# Mutations at a nanobody interface with a Nostoc VapC toxin

Target, a type II toxin-antitoxin system VapC family toxin from Nostoc: MGKLPSKGRLMSNLVTDTHALIWYLEDSSRLSPAANQAFEECERGEIVIYIPTICLVEIIYLQEKGRISADMKSQLDAALIAGNSGMILANLTDQVVTTSDGATK

Starting nanobody (VHH): QVQLVESGGGSVQPGGSLRLSCVVSGYTFSDLLIGWFRQVPGKGLEWVSGINPGDGSTYYADSVKGRFTISQDNAKNTVYLQMNSLKPEDTAMYYCAARPYFPTDPNARRYWGKGTQVTVSS

Predicted complex (target, then binder):
């Protein structure tokens, strides 16, 4: 299972971390163009991106602390149901590499 | 097998109302994300509204906010879409769809109904 690719349209399983997911949902310029492209391909159903369940816990925590938008969990839920999304909440380990600063290098 | 059965479509004049129903079976209702999608012939599929029956949260596309209301009856495993102030651009085939919130199979697919037609014309 690989990290978000900097390039490529290969059929592969990707894993996001919390920051990359938040930046995508916010339409933030902090998300690298390659990561943004991967999320867009995922929303079209072209690839799968796994969201470790710890990311959900972290989003809830950050919302409660006021460090991200109070409706971020709702935005995630909307993205999960909308379109042909290939985003999948999965019980993955915390060892998933965090390239969440928007760099997919 | 997860099954979704839509009903309630029909023809109305602009400004009219319709209520769509989606009856869900074959899965624990509260463990699904359930939504309504619509498609105009020759166009792509458009998400309209969604609900998480587990916590009651509701979601709407900007094009329908204030006019459409999604709701649920957990005892009947049913999701409703109340469509008010209908416009000609709401004319489409409407589909109910569901996916497990936490799928146990990473290849789990979204389940679809057969659709119900809504036509808004004068």
């Amino acid at each position: 299972m690989g990290k978000l690719p900097s390039k490529g349209r290969l059929m592969s399983n990707l894993v996001t971390d919390t920051h990359a997911l938040i930046w995508y949902l916010e339409d933030s310029s902090r998300l690298s163009p390659a990561a943004n492209q991967a999320f867009e391909e995922c929303e079209r159903g072209e690839i799968v991106i796994y969201i470790p369940t710890i990311c959900l816990v972290e989003i809830i925590y950050l919302q409660e602390k006021g460090r991200i938008s109070a409706d971020m969990k709702s935005q995630l839920d909307a993205a999960l149901i909308a379109g042909n999304s290939g985003m999948i909440l999965a019980n993955l380990t915390d060892q998933v590499v965090t390239t969440s600063d928007g760099a997919t290098k | 097998q997860v099954q979704l059965v839509e009903s309630g479509g029909g023809s109305v004049q602009p400004g009219g109302s319709l209520r769509l129903s989606c009856v869900v079976s074959g899965y624990t209702f509260s463990d699904l994300l359930i939504g309504w999608f619509r498609q105009v012939p020759g166009k792509g599929l458009e998400w309209v509204s969604g609900i998480n029956p587990g916590d009651g949260s509701t979601y709407y596309a900007d094009s329908v906010k204030g006019r459409f209301t999604i709701s649920q009856d957990n005892a009947k495993n049913t999701v409703y879409l109340q469509m008010n102030s209908l416009k000609p651009e709401d004319t489409a085939m409407y589909y109910c769809a569901a996916r497990p919130y936490f799928p146990t199979d990473p290849n789990a697919r979204r389940y679809w109904g057969k659709g119900t037609q809504v036509t808004v014309s004068s």

Numbering is sequential along each chain and follows no antibody scheme. The site spans a target helix, carrying Lys73, Asp77, Leu80 and Ile81, and a strand carrying Met87, Ile88 and Leu89. The binder's CDR1, CDR2 and framework meet the helix, while CDR3 reaches both elements.

All structures and effects on binding described here are computational predictions, with no laboratory measurement behind them. Each design is compared with the parent sequence, the best one up to that point.

## G35W + R110N

G35W + R110N gives a large predicted loss. In the parent, binder Gly35 grazes target Ile81, and binder Arg110 hydrogen-bonds to the target backbone at Leu80, Ile81 and Gly83. The mutant cannot be placed reliably. Tryptophan may crowd the helix, or asparagine may fall short of that backbone.

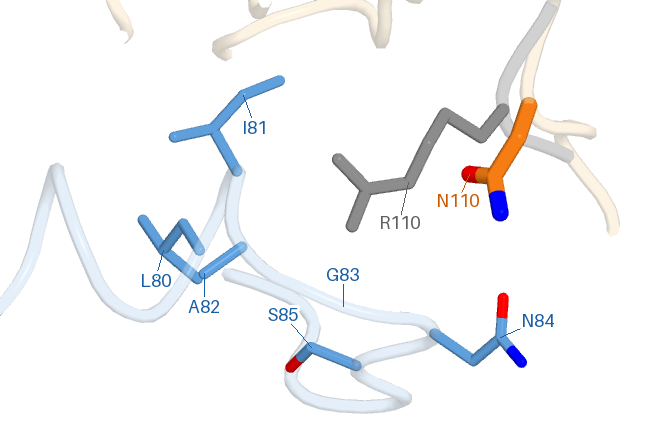
R110N overlaid on the parent pose near target Leu80, Ile81 and Gly83, with the old side chain gray, the new one orange and target residues blue. Only one of the repeated predictions is pictured each time, with dashes for its possible hydrogen bonds; the text follows the consensus of the predictions, so the two can differ.

## D55S + Y101R

D55S + Y101R scores far below the parent sequence, with no dependable pose. Serine removes a CDR2 negative charge near target Asp77, which might be expected to help. Arginine, however, replaces a CDR3 tyrosine that hydrogen-bonds to target Lys73 and Asp77 and rests against Leu89. Losing that ring is the likelier cause, though neither mutation is isolated.

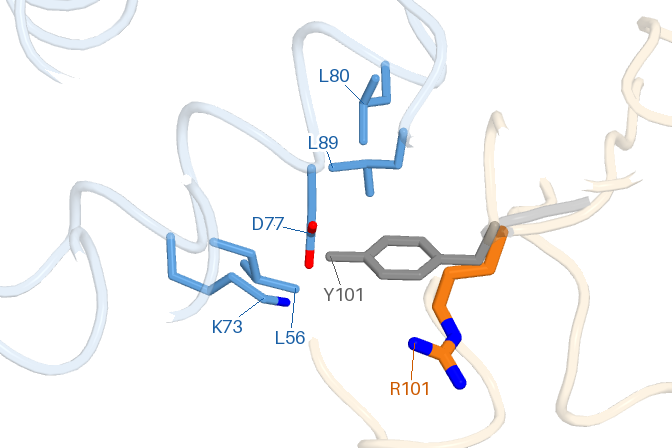
Y101R overlaid on the parent pose near target Lys73, Asp77 and Leu89.

## N52Y + R99K

N52Y + R99K is predicted to be neutral and is not retained. Binder position 52 stays peripheral with either side chain. In CDR3, Lys99 keeps arginine's hydrogen bonds to the backbone of target Leu80 and Met87, suggesting that another long, cationic donor can do the same job.

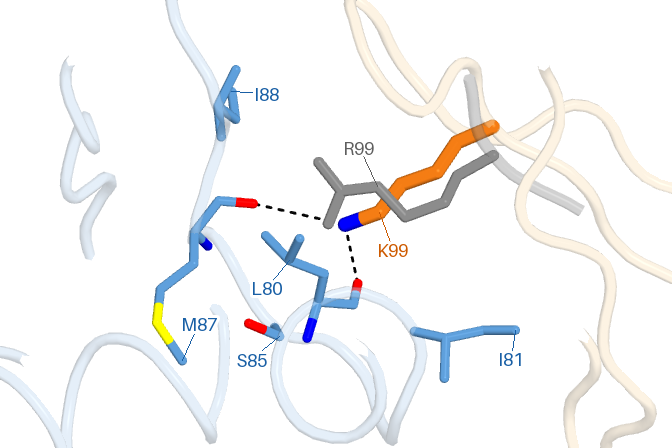
R99K beside target Leu80, Ser85 and Met87.

## Y59K + Y101L

Y59K + Y101L is computed to be strongly unfavorable. Binder Tyr59 lies along target Ser74, Asp77 and Ala78, and both replaced tyrosines hydrogen-bond to Asp77. The design yields no credible complex. Leucine cannot supply the polar contacts of binder Tyr101, but the lysine may also contribute.

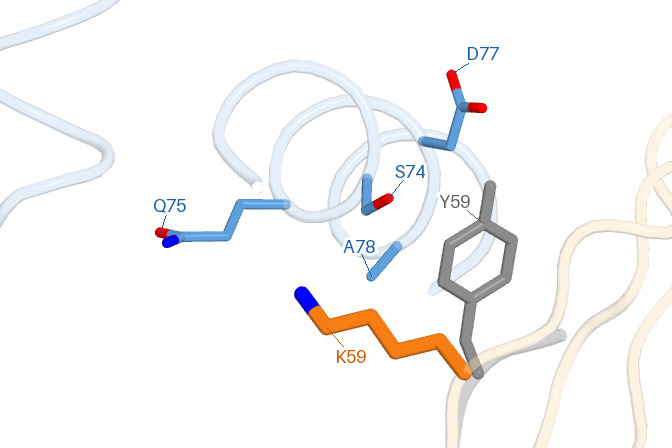
Y59K superimposed on the parent pose near target Ser74, Asp77 and Ala78.

## I34V + P106D

With I34V + P106D, the design scores level with the parent sequence, which stands. Binder residue 34 only brushes target Ile81, before and after. Binder Asp106 gives up proline's contact with target Tyr50, while binder Ala108 gains one with target Ile88. The Tyr50 contact therefore seems dispensable or replaceable.

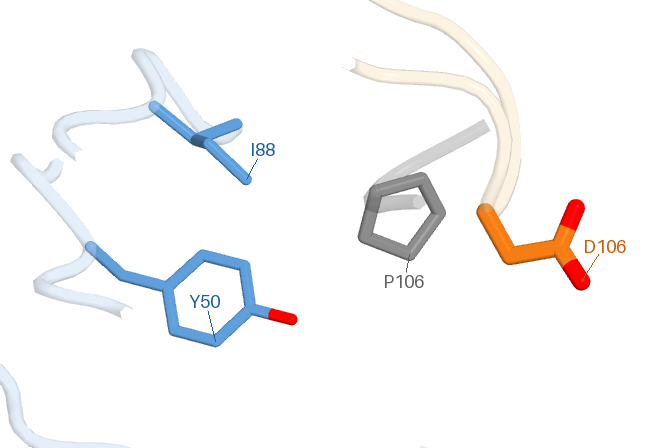
P106D with target Tyr50 and Ile88.

## F102Y + A108P

F102Y + A108P brings no appreciable predicted change and is set aside. Binder Tyr102 covers target Thr53, Leu56 and Leu89 as phenylalanine does, so an added hydroxyl appears tolerated. Binder Pro108 reaches target Ile88, where alanine has no lasting contact, without evident benefit.

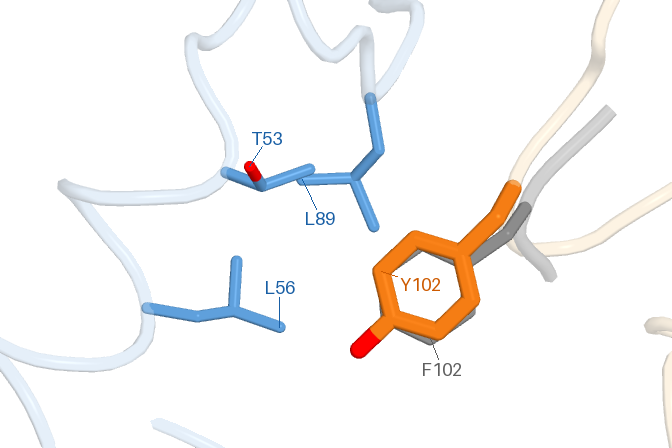
F102Y against target Thr53, Leu56 and Leu89.

## F102I + R110E

F102I + R110E gives a predicted gain and becomes the parent sequence. Binder Ile102 keeps contact with target Thr53 and Leu89 but leaves Leu56. Binder Glu110 loses arginine's hydrogen bonds to the target backbone and finds no consistent partner in this model. These contacts do not explain the improvement, and neither mutation can be credited alone.

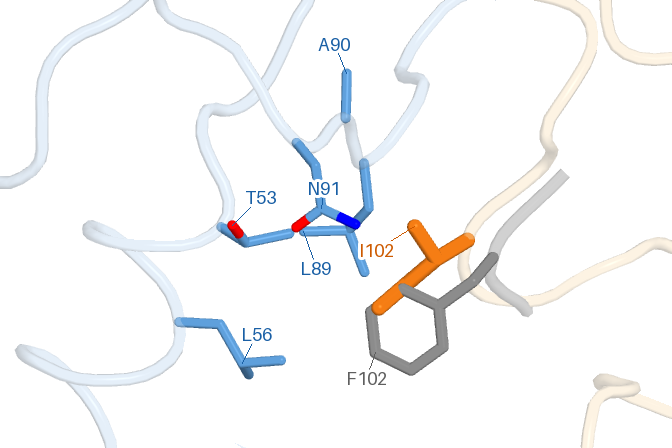
F102I with target Thr53, Leu56 and Leu89.

## R99I + E110Q

R99I + E110Q is predicted to be highly deleterious, and its placement is uncertain. Binder Arg99 hydrogen-bonds to the target backbone at Leu80, Ser85 and Met87, linking helix, loop and strand. An isoleucine side chain has no donor for these bonds. Since binder Glu110 lacks a stable contact in the parent, R99I is the more probable cause.

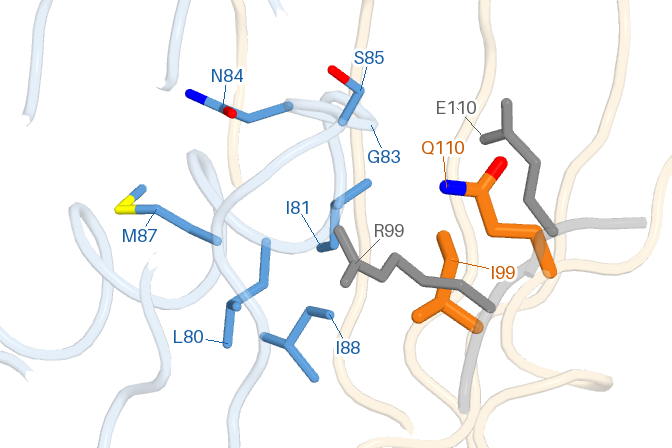
R99I + E110Q near target Leu80, Gly83, Ser85 and Met87.

## Y101M

Y101M alone produces a large predicted loss. In the parent, binder Tyr101 sits among target Leu56, Asp77, Leu80 and Leu89 and hydrogen-bonds to Lys73 and Asp77. With methionine, no reliable pose remains. Hydrophobicity alone is apparently insufficient in a site that offers both a nonpolar surface for the ring and charged partners for the hydroxyl.

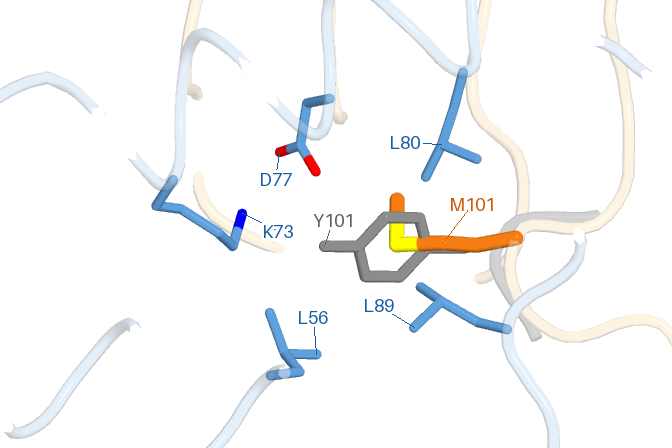
Y101M overlaid on the parent pose among target Leu56, Lys73, Asp77, Leu80 and Leu89.

## P103S

P103S scores above the parent sequence and is carried forward. Binder Pro103 leans on target Ile88, whereas Ser103 forms a backbone-to-backbone hydrogen bond with target Leu89. Neighboring binder Ile102 also picks up target Ala90. Proline lacks an amide hydrogen and restricts the main chain, so its removal plausibly lets CDR3 pair with the target strand.

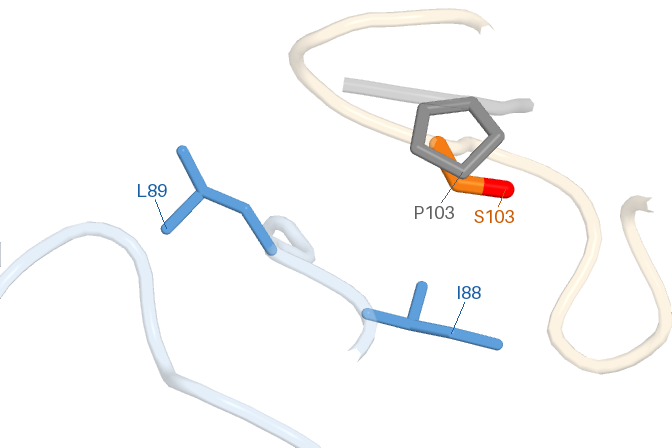
P103S alongside target Ile88 and Leu89.

## G50V

For G50V, the computed effect is strongly unfavorable. Gly50 in CDR2 makes only glancing contact with target Ile81, and the valine design has no well-defined binding mode. A branched side chain probably does not fit this close to the helix, although it could also disturb the nanobody itself.

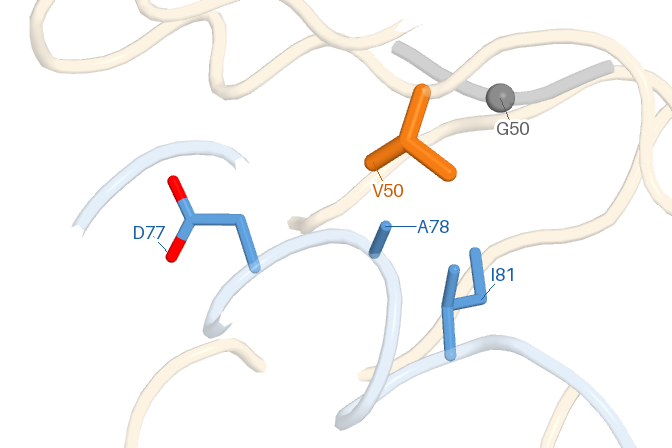
G50V near target Asp77, Ala78 and Ile81.

## Y59N + T104N

Y59N + T104N is predicted to be beneficial, and both mutations enter the parent sequence. Binder Asn59 trades tyrosine's hydrogen bond with target Asp77 for one to the Ser74 backbone, and contacts Ala78. Binder Asn104 bonds to the backbone of target Asn91, where threonine has no steady partner.

Nearby packing also adjusts: binder Leu33 gains target Asp77, binder Trp47 moves from target Ile81 to Ala78, binder Arg99 gains target Ile81, and binder Ile102 loses target Ala90. Short amides seem suited to the accessible backbone at both ends of the site, but their separate contributions are unknown.

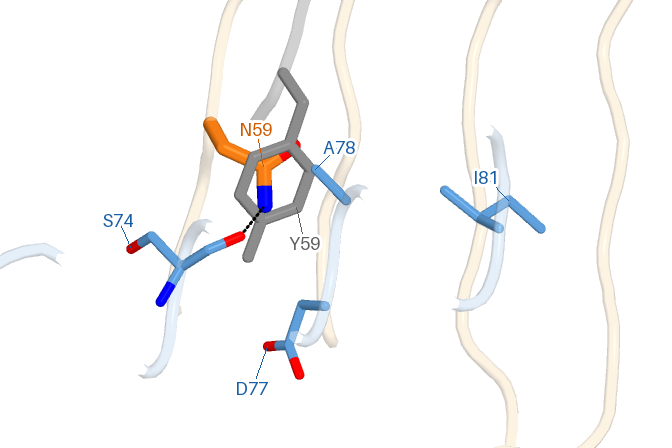
Y59N beside target Ser74, Asp77 and Ala78.

## R99M + Y101R

R99M + Y101R scores far below the parent sequence and cannot be positioned with confidence. Methionine cannot reproduce the bonds from binder Arg99 to the target backbone at Leu80, Ser85 and Met87. Arginine at binder position 101 puts a charge where the ring meets target leucines. Either could account for the loss.

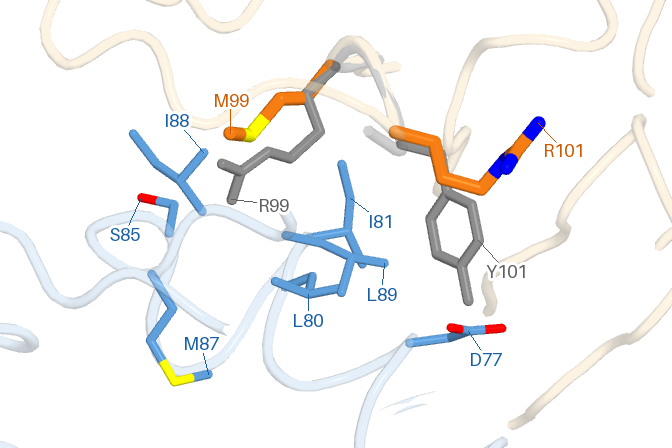
R99M + Y101R overlaid on the parent pose near target Asp77, Leu80, Met87 and Leu89.

## G35M + N59I

The pair G35M + N59I is computed to be very unfavorable, with no trustworthy pose. Methionine adds bulk where binder Gly35 approaches target Ile81, and isoleucine removes the amide that bonds to the backbone of target Ser74. Crowding and a lost hydrogen bond are both plausible causes.

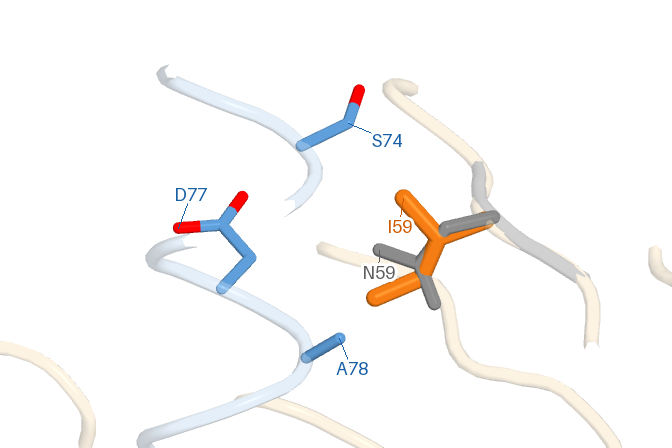
N59I superimposed on the parent pose near target Ser74, Asp77 and Ala78.

## I102E

I102E leads to a large predicted loss. Binder Ile102 lies against target Thr53 and Leu89, and the glutamate design does not settle into a convincing complex. Phenylalanine, tyrosine and isoleucine are all accommodated here, which points to the cost of burying a carboxylate on a largely nonpolar patch.

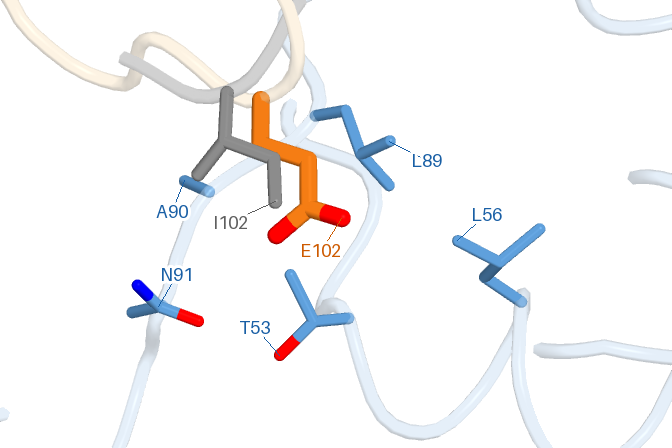
I102E overlaid on the parent pose near target Thr53, Leu56 and Leu89.

## G35K + S103K

G35K + S103K is predicted to be strongly deleterious. Binder Lys35 presses on target Ile81, which glycine only skims, and bonds to the Gly83 backbone. Binder Lys103 keeps serine's main-chain bond to target Leu89, adds one to Asn91 and contacts Ile88.

The nanobody shifts, however. Its Trp47 and Asn59 gain bonds to the target backbone at Ile81 and Ala78, respectively, while its Leu33 leaves target Asp77 and its Phe37 leaves target Ile81 and Ala82. The added contacts apparently fail to compensate for the disturbed packing on the helix.

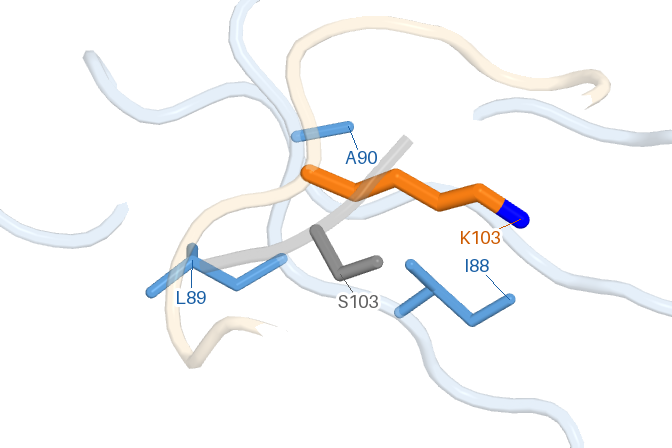
S103K alongside target Ile88, Leu89 and Ala90.

## Y101F + S103V

Y101F + S103V scores far below the parent sequence, and its pose is unresolved. Phenylalanine keeps the ring of binder Tyr101 but lacks the hydroxyl for bonding to target Lys73 and Asp77. Valine could in principle preserve the main-chain bond from binder Ser103 to target Leu89. The missing hydroxyl is thus the leading suspect, though valine's branching may also matter.

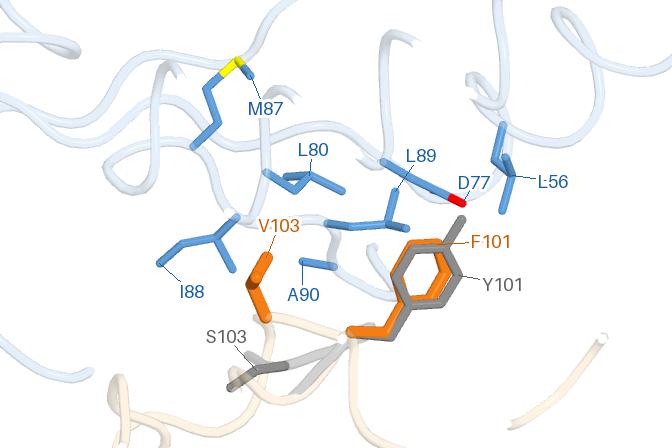
Y101F + S103V overlaid on the parent pose near target Asp77, Leu80, Ile88 and Leu89.

## Y59N + F102I + P103S + T104N + R110E

The best design overall carries these five mutations: QVQLVESGGGSVQPGGSLRLSCVVSGYTFSDLLIGWFRQVPGKGLEWVSGINPGDGSTNYADSVKGRFTISQDNAKNTVYLQMNSLKPEDTAMYYCAARPYISNDPNAREYWGKGTQVTVSS

It scores far above the starting nanobody, and its interface is predicted with confidence. In this model, binder Glu110 hydrogen-bonds to target Ser85, and binder Asp55 forms a salt bridge with target Lys73 while remaining near the like-charged Asp77.

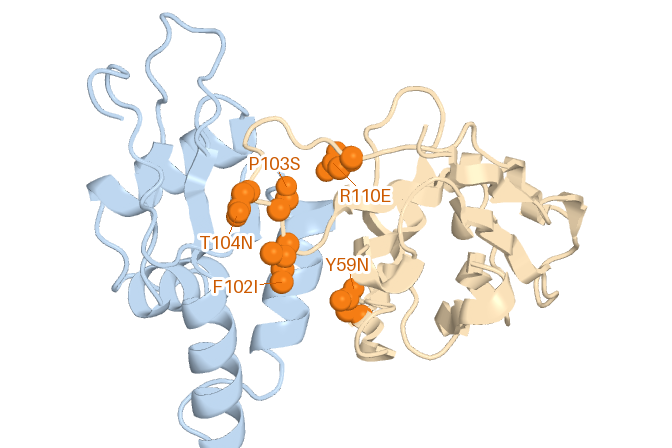
The whole final complex, with the target pale blue, the binder pale orange and side chains that differ from the start as orange spheres.

The predictions favor a binder that covers the target helix with Leu33, Phe37 and Trp47 and anchors through CDR3. That loop does best with a long, cationic donor at 99, tyrosine at 101, an uncharged, largely hydrophobic side chain at 102, and serine at 103, whose main chain pairs with the target strand. Asparagines at binder positions 59 and 104, favored as a pair, bond to target backbone on either side.

The predictions most directly disfavor methionine in place of binder Tyr101, a negative charge at 102 and added bulk at Gly50. Paired mutations also argue, less conclusively, against other replacements for Tyr101, nonpolar residues at 99 and large side chains at Gly35.